Replacements in a minibinder against a lipocalin-like protein

The target is a lipocalin-like domain-containing protein from Opitutaceae.

Target sequence: MNEFGRQLQGTWALVRAELGGQPMPPEAAARVEIQFDAQGGYCVRFAGEITDAGRFTLTACAEGCDSPLQIALWGEIGTNTQRKLPGIVQLRGDRLRLCLALEGDAAPSEFSSKAGTAHYLVTYRRGTH

Starting binder: MEEEEEEEFGFLSEEELEVLLKLARWFLDIARSSGGRLTRALKIFYDKFVLRYFRPAVEKAEEYLRERLSEEEYRELERLIEELARQ

Computed backbone of the complex, before any changes:
């Protein structure tokens, strides 16, 4: 597990999210958490109930590349079973940004959720316990 | 009002029914803004939030949603749910 993977470990509470340029209702957002573990697993919960879980992989950009760090979620349980969701990820202190492409094979090139795109942009804050 | 309607709402608090209503509106906003092109992406969140968490009450919460959505919104939601069920 590299240093970034170690920094991901733990539980993260969703602060805001949008899909196709439309913001998720704050009341739903407040019920969402994601957990990353030391074994390369991820787990998403809504109101305490697991909605999806699986593995994640991190891919650094080649030297000289200016692209954001890539993450892929490989679903094993729940709504993303047998699906790969490519994305980009950024960690700044206690905040984590993730942008996933829910359709297609290419990770998003920026942290954006424009209308008409299947880009899911989400900001998390690290959980206190 | 009938006892069955009260029993149907007994699985979800008023707060939880409000979350479901706001999720329904969010789905409609995405469907309208994309011209229906994001149906597969929406299915991920329908399965994630509605089927896995609210499923025991979704069909029973129909009257709650009908009372708070316009007729046009409700028909549009019904069409969206039917399409998502085919995915």
């Amino acid at each position: 597990m590299n240093e970034f993977g170690r920094q991901l470990q733990g539980t993260w509470a969703l602060v805001r999210a949008e899909l196709g340029g439309q913001p998720m209702p704050p009341e739903a957002a407040a019920r969402v958490e994601i957990q990353f573990d030391a074994q390369g697993g991820y787990c998403v919960r809504f109101a305490g109930e697991i909605t999806d879980a699986g593995r994640f992989t991190l891919t650094a950009c080649a030297e000289g590349c200016d692209s954001p760090l890539q993450i892929a979620l490989w679903g094993e349980i729940g709504t993303n079973t047998q699906r790969k969701l490519p994305g980009i990820v950024q960690l700044r202190g206690d905040r984590l940004r993730l942008c996933l492409a829910l359709e297609g094979d290419a990770a998003p090139s920026e942290f954006s959720s424009k209308a008409g795109t299947a880009h899911y942009l989400v900001t998390y804050r690290r959980g206190t316990h | 009002m009938e006892e069955e309607e009260e029993e149907e709402f007994g699985f979800l608090s008023e707060e939880e029914l409000e979350v479901l209503l706001k999720l329904a509106r969010w789905f409609l906003d995405i469907a309208r803004s994309s011209g229906g092109r994001l149906t597969r992406a929406l299915k991920i969140f329908y399965d994630k939030f509605v089927l896995r968490y609210f499923r025991p009450a979704v069909e029973k919460a129909e009257e709650y949603l009908r009372e708070r959505l316009s007729e046009e919104e409700y028909r549009e939601l019904e069409r969206l749910i039917e399409e998502l069920a085919r995915q």

Every structure and binding effect described here was predicted by computation, not measured.

1. The first candidate made replacements I30D and L42A in the starting binder, which served as the template. I30 had packed against target L19 and Q22, while L42 grazed target L19. The pair's predicted effect on binding: a large impairment. No reliable pose emerged, perhaps because a charge suited the greasy L19 surface poorly.

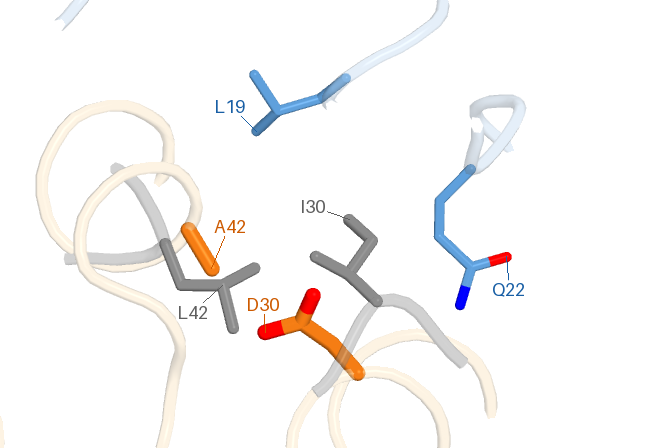
I30D and L42A near target L19 and Q22, with old side chains gray, new ones orange and target residues blue. These views use one predicted model apiece and draw its polar contacts as dashes; only those that persist from model to model count as bonds in the text.

2. Next came K22I and L23R. K22 had rested on target P25 and formed a salt bridge with E27, and L23 had touched target A28. This variant was predicted to bind far worse, and it could not be placed with confidence. Forcing arginine into a nonpolar contact was one possible cause.

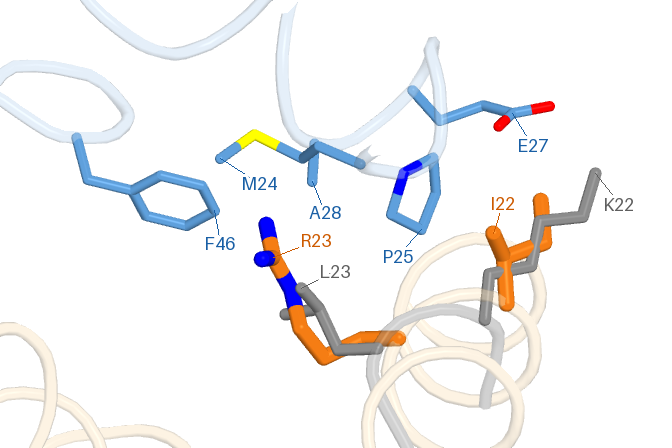
K22I and L23R, laid onto the earlier pose, near target P25, E27 and A28.

3. K22G removed the same lysine, and L38H replaced a loop leucine lying against target G116, T117 and A118. Modelled binding remained comparable. G22 scarcely reached the target, while H38 kept the leucine's contacts and hydrogen-bonded to the target T117 backbone, possibly offsetting the lost salt bridge.

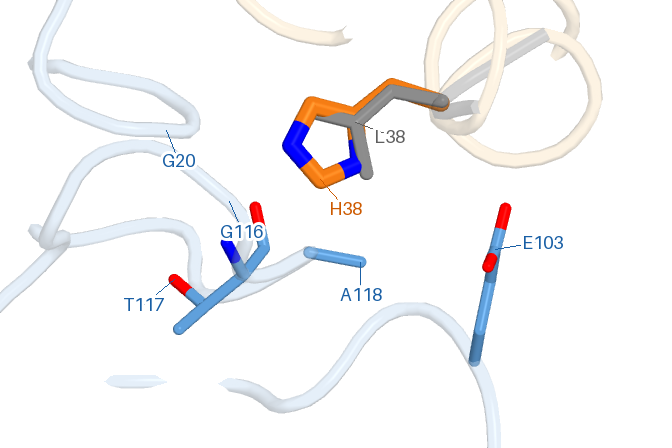
L38H near target G116, T117 and A118.

4. F45M changed a ring that packed against target L19, L102 and Y120, and V58A changed a residue with no steady contact. The predicted effect: an improvement, making this the template. M45 retained only target Y120, but binder A41 gained packing on target L19 and E103. Flexible methionine may have let the helix settle closer, although V58A could also have contributed.

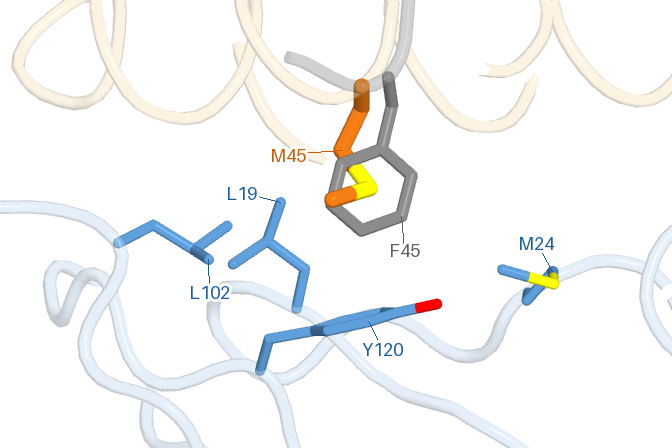
F45M near target L19, L102 and Y120.

5. E5D, away from the interface, accompanied L38H, again opposite target G116 to A118. The candidate was expected to bind about as well as the template. H38 hydrogen-bonded to target E103 and the G116 backbone, but binder A41 and I44 lost some packing, so the changes may have cancelled.

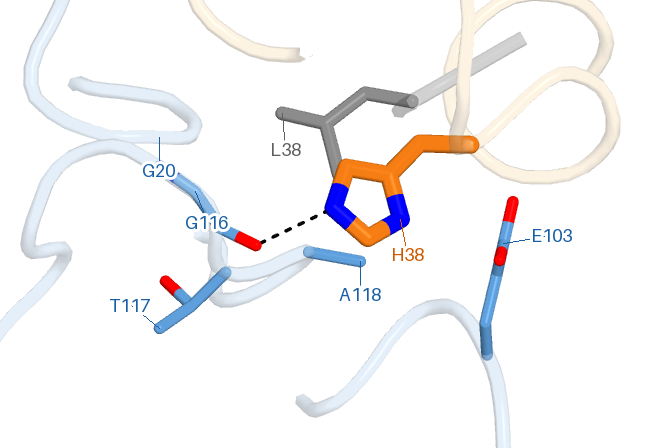
L38H near target E103, G116, T117 and A118.

6. This candidate combined E15Y, R37L and D47Q. E15 had formed a salt bridge with target R31, R37 had brushed target E103 and G116, and D47 had touched target T79. Computed binding stayed level. Y15 and L37 made only glancing contacts and Q47 still met T79, suggesting that the three original charges mattered little.

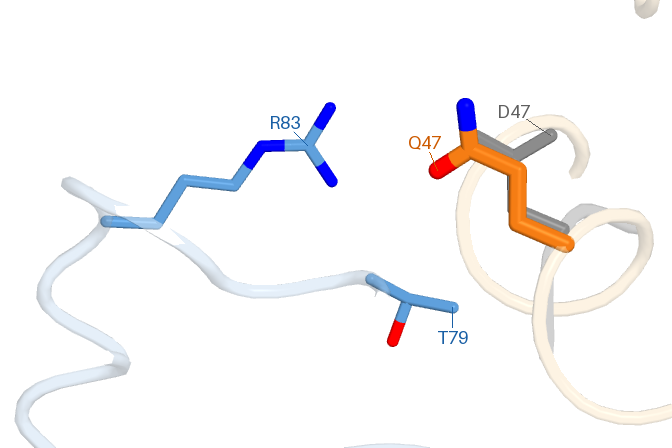
D47Q near target T79 and R83.

7. I30N altered the contact with target L19 and Q22. A41V enlarged an alanine that packed on target L19, L102 and E103 and hydrogen-bonded to E103 through its backbone. The predicted result: a large impairment. N30 kept only Q22, V41 kept only L19, and binder residues 40 and 41 both lost backbone bonds to E103. Branched valine probably crowded a close approach, while asparagine offered less nonpolar surface.

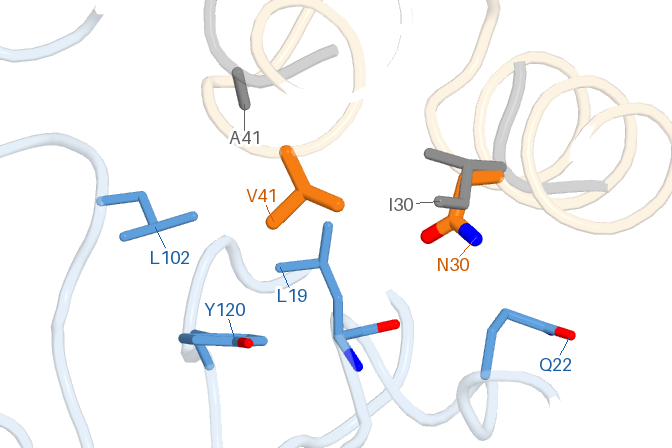
A41V and I30N near target L19, Q22 and L102, with the old binder laid onto the new pose.

8. K48A and R52H replaced two long, positive side chains. K48 had touched target T51 and paired with D52, while R52 had paired with target E49 and both packed and hydrogen-bonded at F46. This variant was predicted to bind better and became the template. A48 made only light contacts, and H52 packed on F46 and E49. Both salt bridges were gone, so compact residues may simply have fitted better.

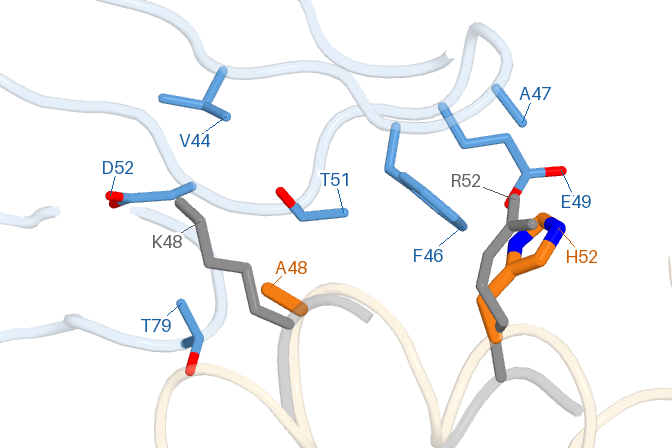
K48A and R52H near target F46, E49, T51 and D52.

9. W26L and F49M replaced two aromatics. W26 had covered target Q22 through P25 and hydrogen-bonded to the backbone there, and F49 had packed on target M24, V32 and F46. Predicted binding deteriorated sharply, leaving no dependable pose. Leucine lacks tryptophan's broad face and hydrogen-bond donor, a plausible cause, though W26L was never tested alone.

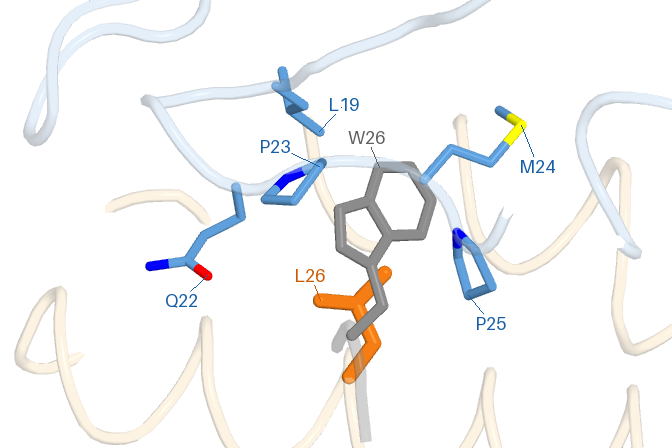
W26L near target Q22, P23, M24 and P25.

10. D29Y, I44F and H52L changed residues touching, respectively, target Q22, L102, and F46 with E49. The modelled effect: a large impairment. Y29 kept Q22, and F44 reached target N80, L85 and Y120 as well as L102. However, L52 lost E49, binder Y53 lost target F46, and binder L38 lost target G116. The added bulk may have displaced neighboring contacts.

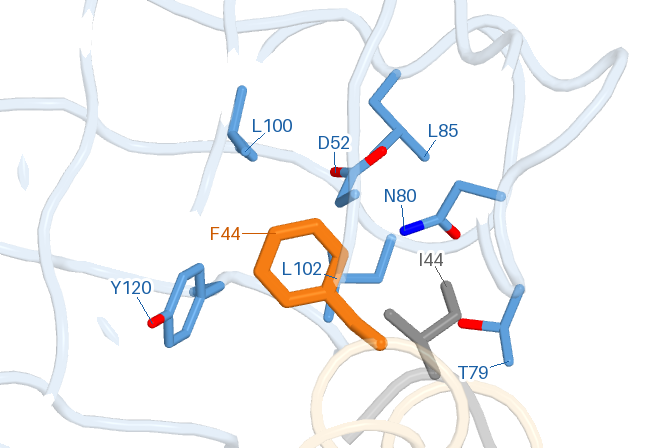
I44F near target N80, L85, L102 and Y120.

11. The next replacements were V19E, A48R and E63R. V19 had packed on target E27, A28 and R31, A48 had grazed target F46, T51 and T79, and E63 had no steady contact. This candidate was expected to bind far worse. E19 paired with target R31, which lost binder E15, and R48 paired with target D52. These bridges perhaps failed to repay the cost of shedding water from their charges.

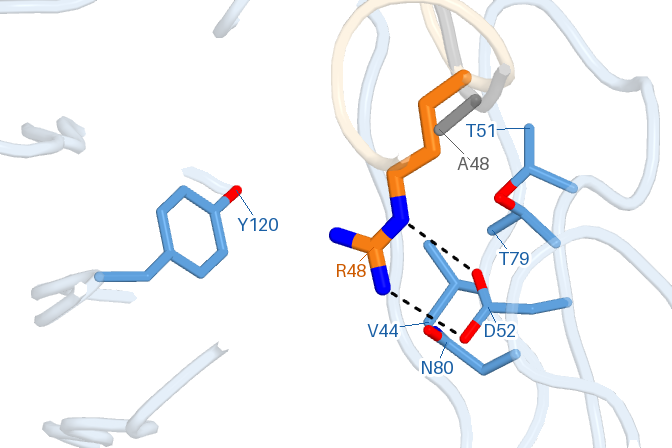
A48R near target T51 and D52.

12. A41I enlarged the alanine beside target L19, L102 and E103, and I44V shortened a contact with target L102. Computed binding fell steeply. V44 shifted to target T79, and I41 kept L19 and L102, but binder residues 40 and 41 lost their backbone bonds to E103. As with valine, bulk at 41 appeared to push the chains apart.

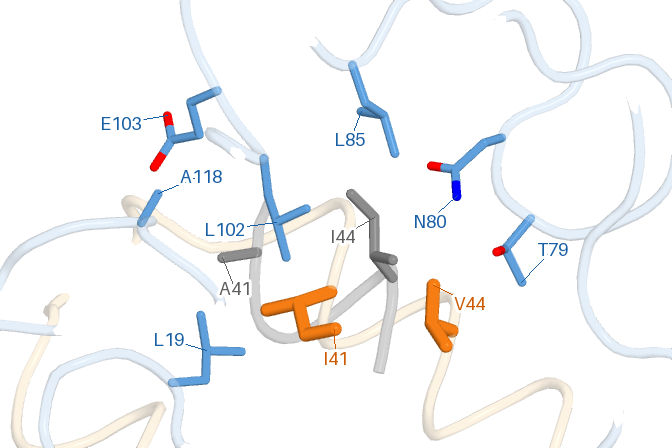
A41I and I44V near target L19, T79, L102 and E103.

13. L38H, opposite target G116 to A118, was joined by F49H, at the contact with target M24, V32 and F46, and by A57N, off the interface. The predicted effect: an improvement, and this became the template. H38 hydrogen-bonded to the target G116 backbone and H49 kept only F46, while binder S33, M45 and A48 gained packing on target Q22, L19 and T51, respectively. Earlier L38H candidates had been neutral, so the smaller ring at 49 may have helped, but no replacement was isolated.

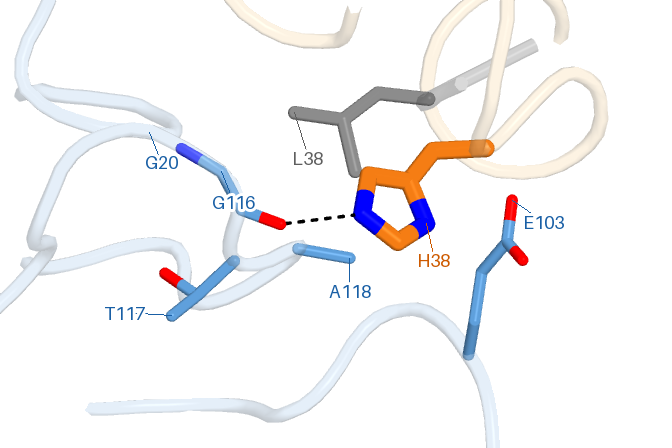
L38H near target E103, G116, T117 and A118.

14. K22G removed the lysine contacting target P25 and E27, and L42I changed a residue without steady contacts. The variant was predicted to bind worse. G22 barely reached the target, and binder I44, M45 and A48 lost packing. Because an earlier K22G candidate had been neutral, L42I or the changed template may have mattered.

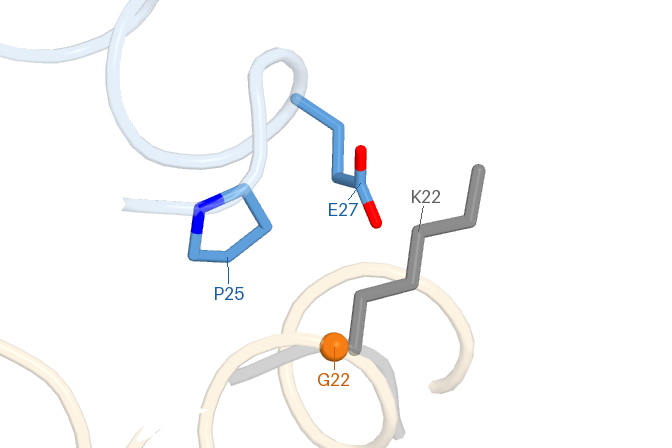
K22G near target P25 and E27.

15. V19T altered the contact with target A28 and R31, while R66K and R68E lay outside the interface. Modelled binding was essentially unchanged. T19 packed on target E27 and A28, and binder Y53 gained a hydrogen bond to R31. Threonine, uncharged and shaped like valine, apparently filled the same role.

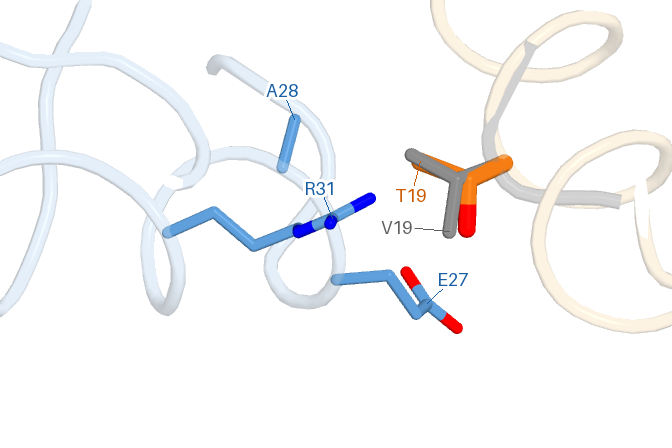
V19T near target E27, A28 and R31.

16. A41G trimmed the alanine resting on target L102, and R55Y replaced the salt-bridge partner of target E49. The predicted effect: an impairment. G41 kept its backbone bond to target E103, but both it and binder I44 lost L102, and Y55 made no lasting contact. Either the missing methyl group or the missing charge could have been responsible.

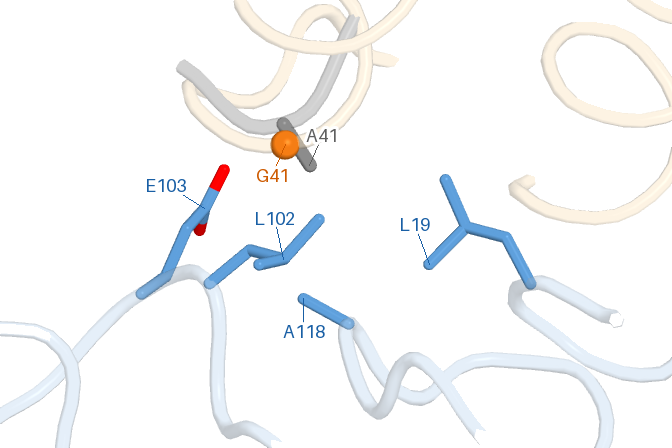
A41G near target L102 and E103.

17. L21E changed a residue with no steady contact, and D29S changed one touching target Q22. The candidate was expected to bind about the same, and the template was kept. S29 still met Q22, suggesting that this contact needed no charge.

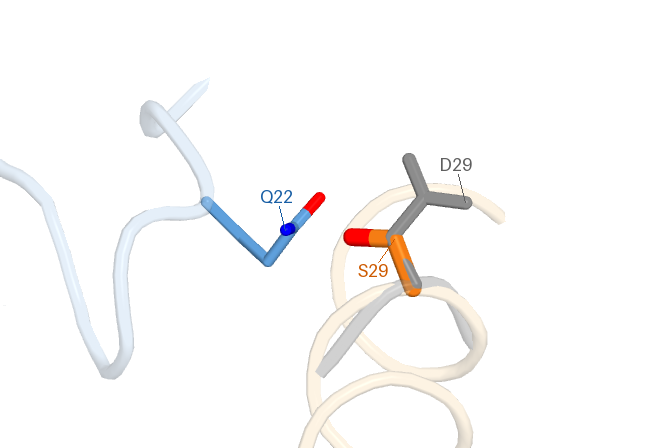
D29S near target Q22.

The best design was candidate 13, carrying L38H, F45M, K48A, F49H, R52H, A57N and V58A. It had a confidently modelled interface and was predicted to bind far better than the starting binder.

Final binder: MEEEEEEEFGFLSEEELEVLLKLARWFLDIARSSGGRHTRALKIMYDAHVLHYFRPNAEKAEEYLRERLSEEEYRELERLIEELARQ

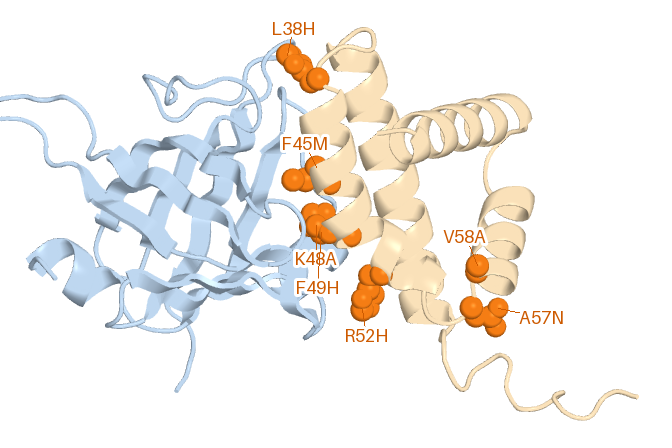
The final complex, with the target pale blue, the binder pale orange and side chains that differ from the start as orange spheres.

Since replacements came in groups, each position's preference is an inference. On the binder's first helix, the predictions favor tryptophan at 26 against target Q22 to P25, nonpolar residues at 23 and 30 against target A28 and L19, and a small uncharged residue at 19. Lysine at 22, facing target E27, is the safer choice.

On the second helix and the loop before it, they favor alanine at 41, which leaves room for backbone bonds to target E103, and isoleucine at 44 against target L102. They also favor methionine at 45 against target L19 and Y120, alanine at 48, histidines at 49 and 52 around target F46, and arginine at 55 beside target E49. Histidine at 38 can bond to the target backbone at G116. The predictions argue against bulk at 41 or 44, polar residues at 30, and long charged side chains at 48, even when these form a salt bridge.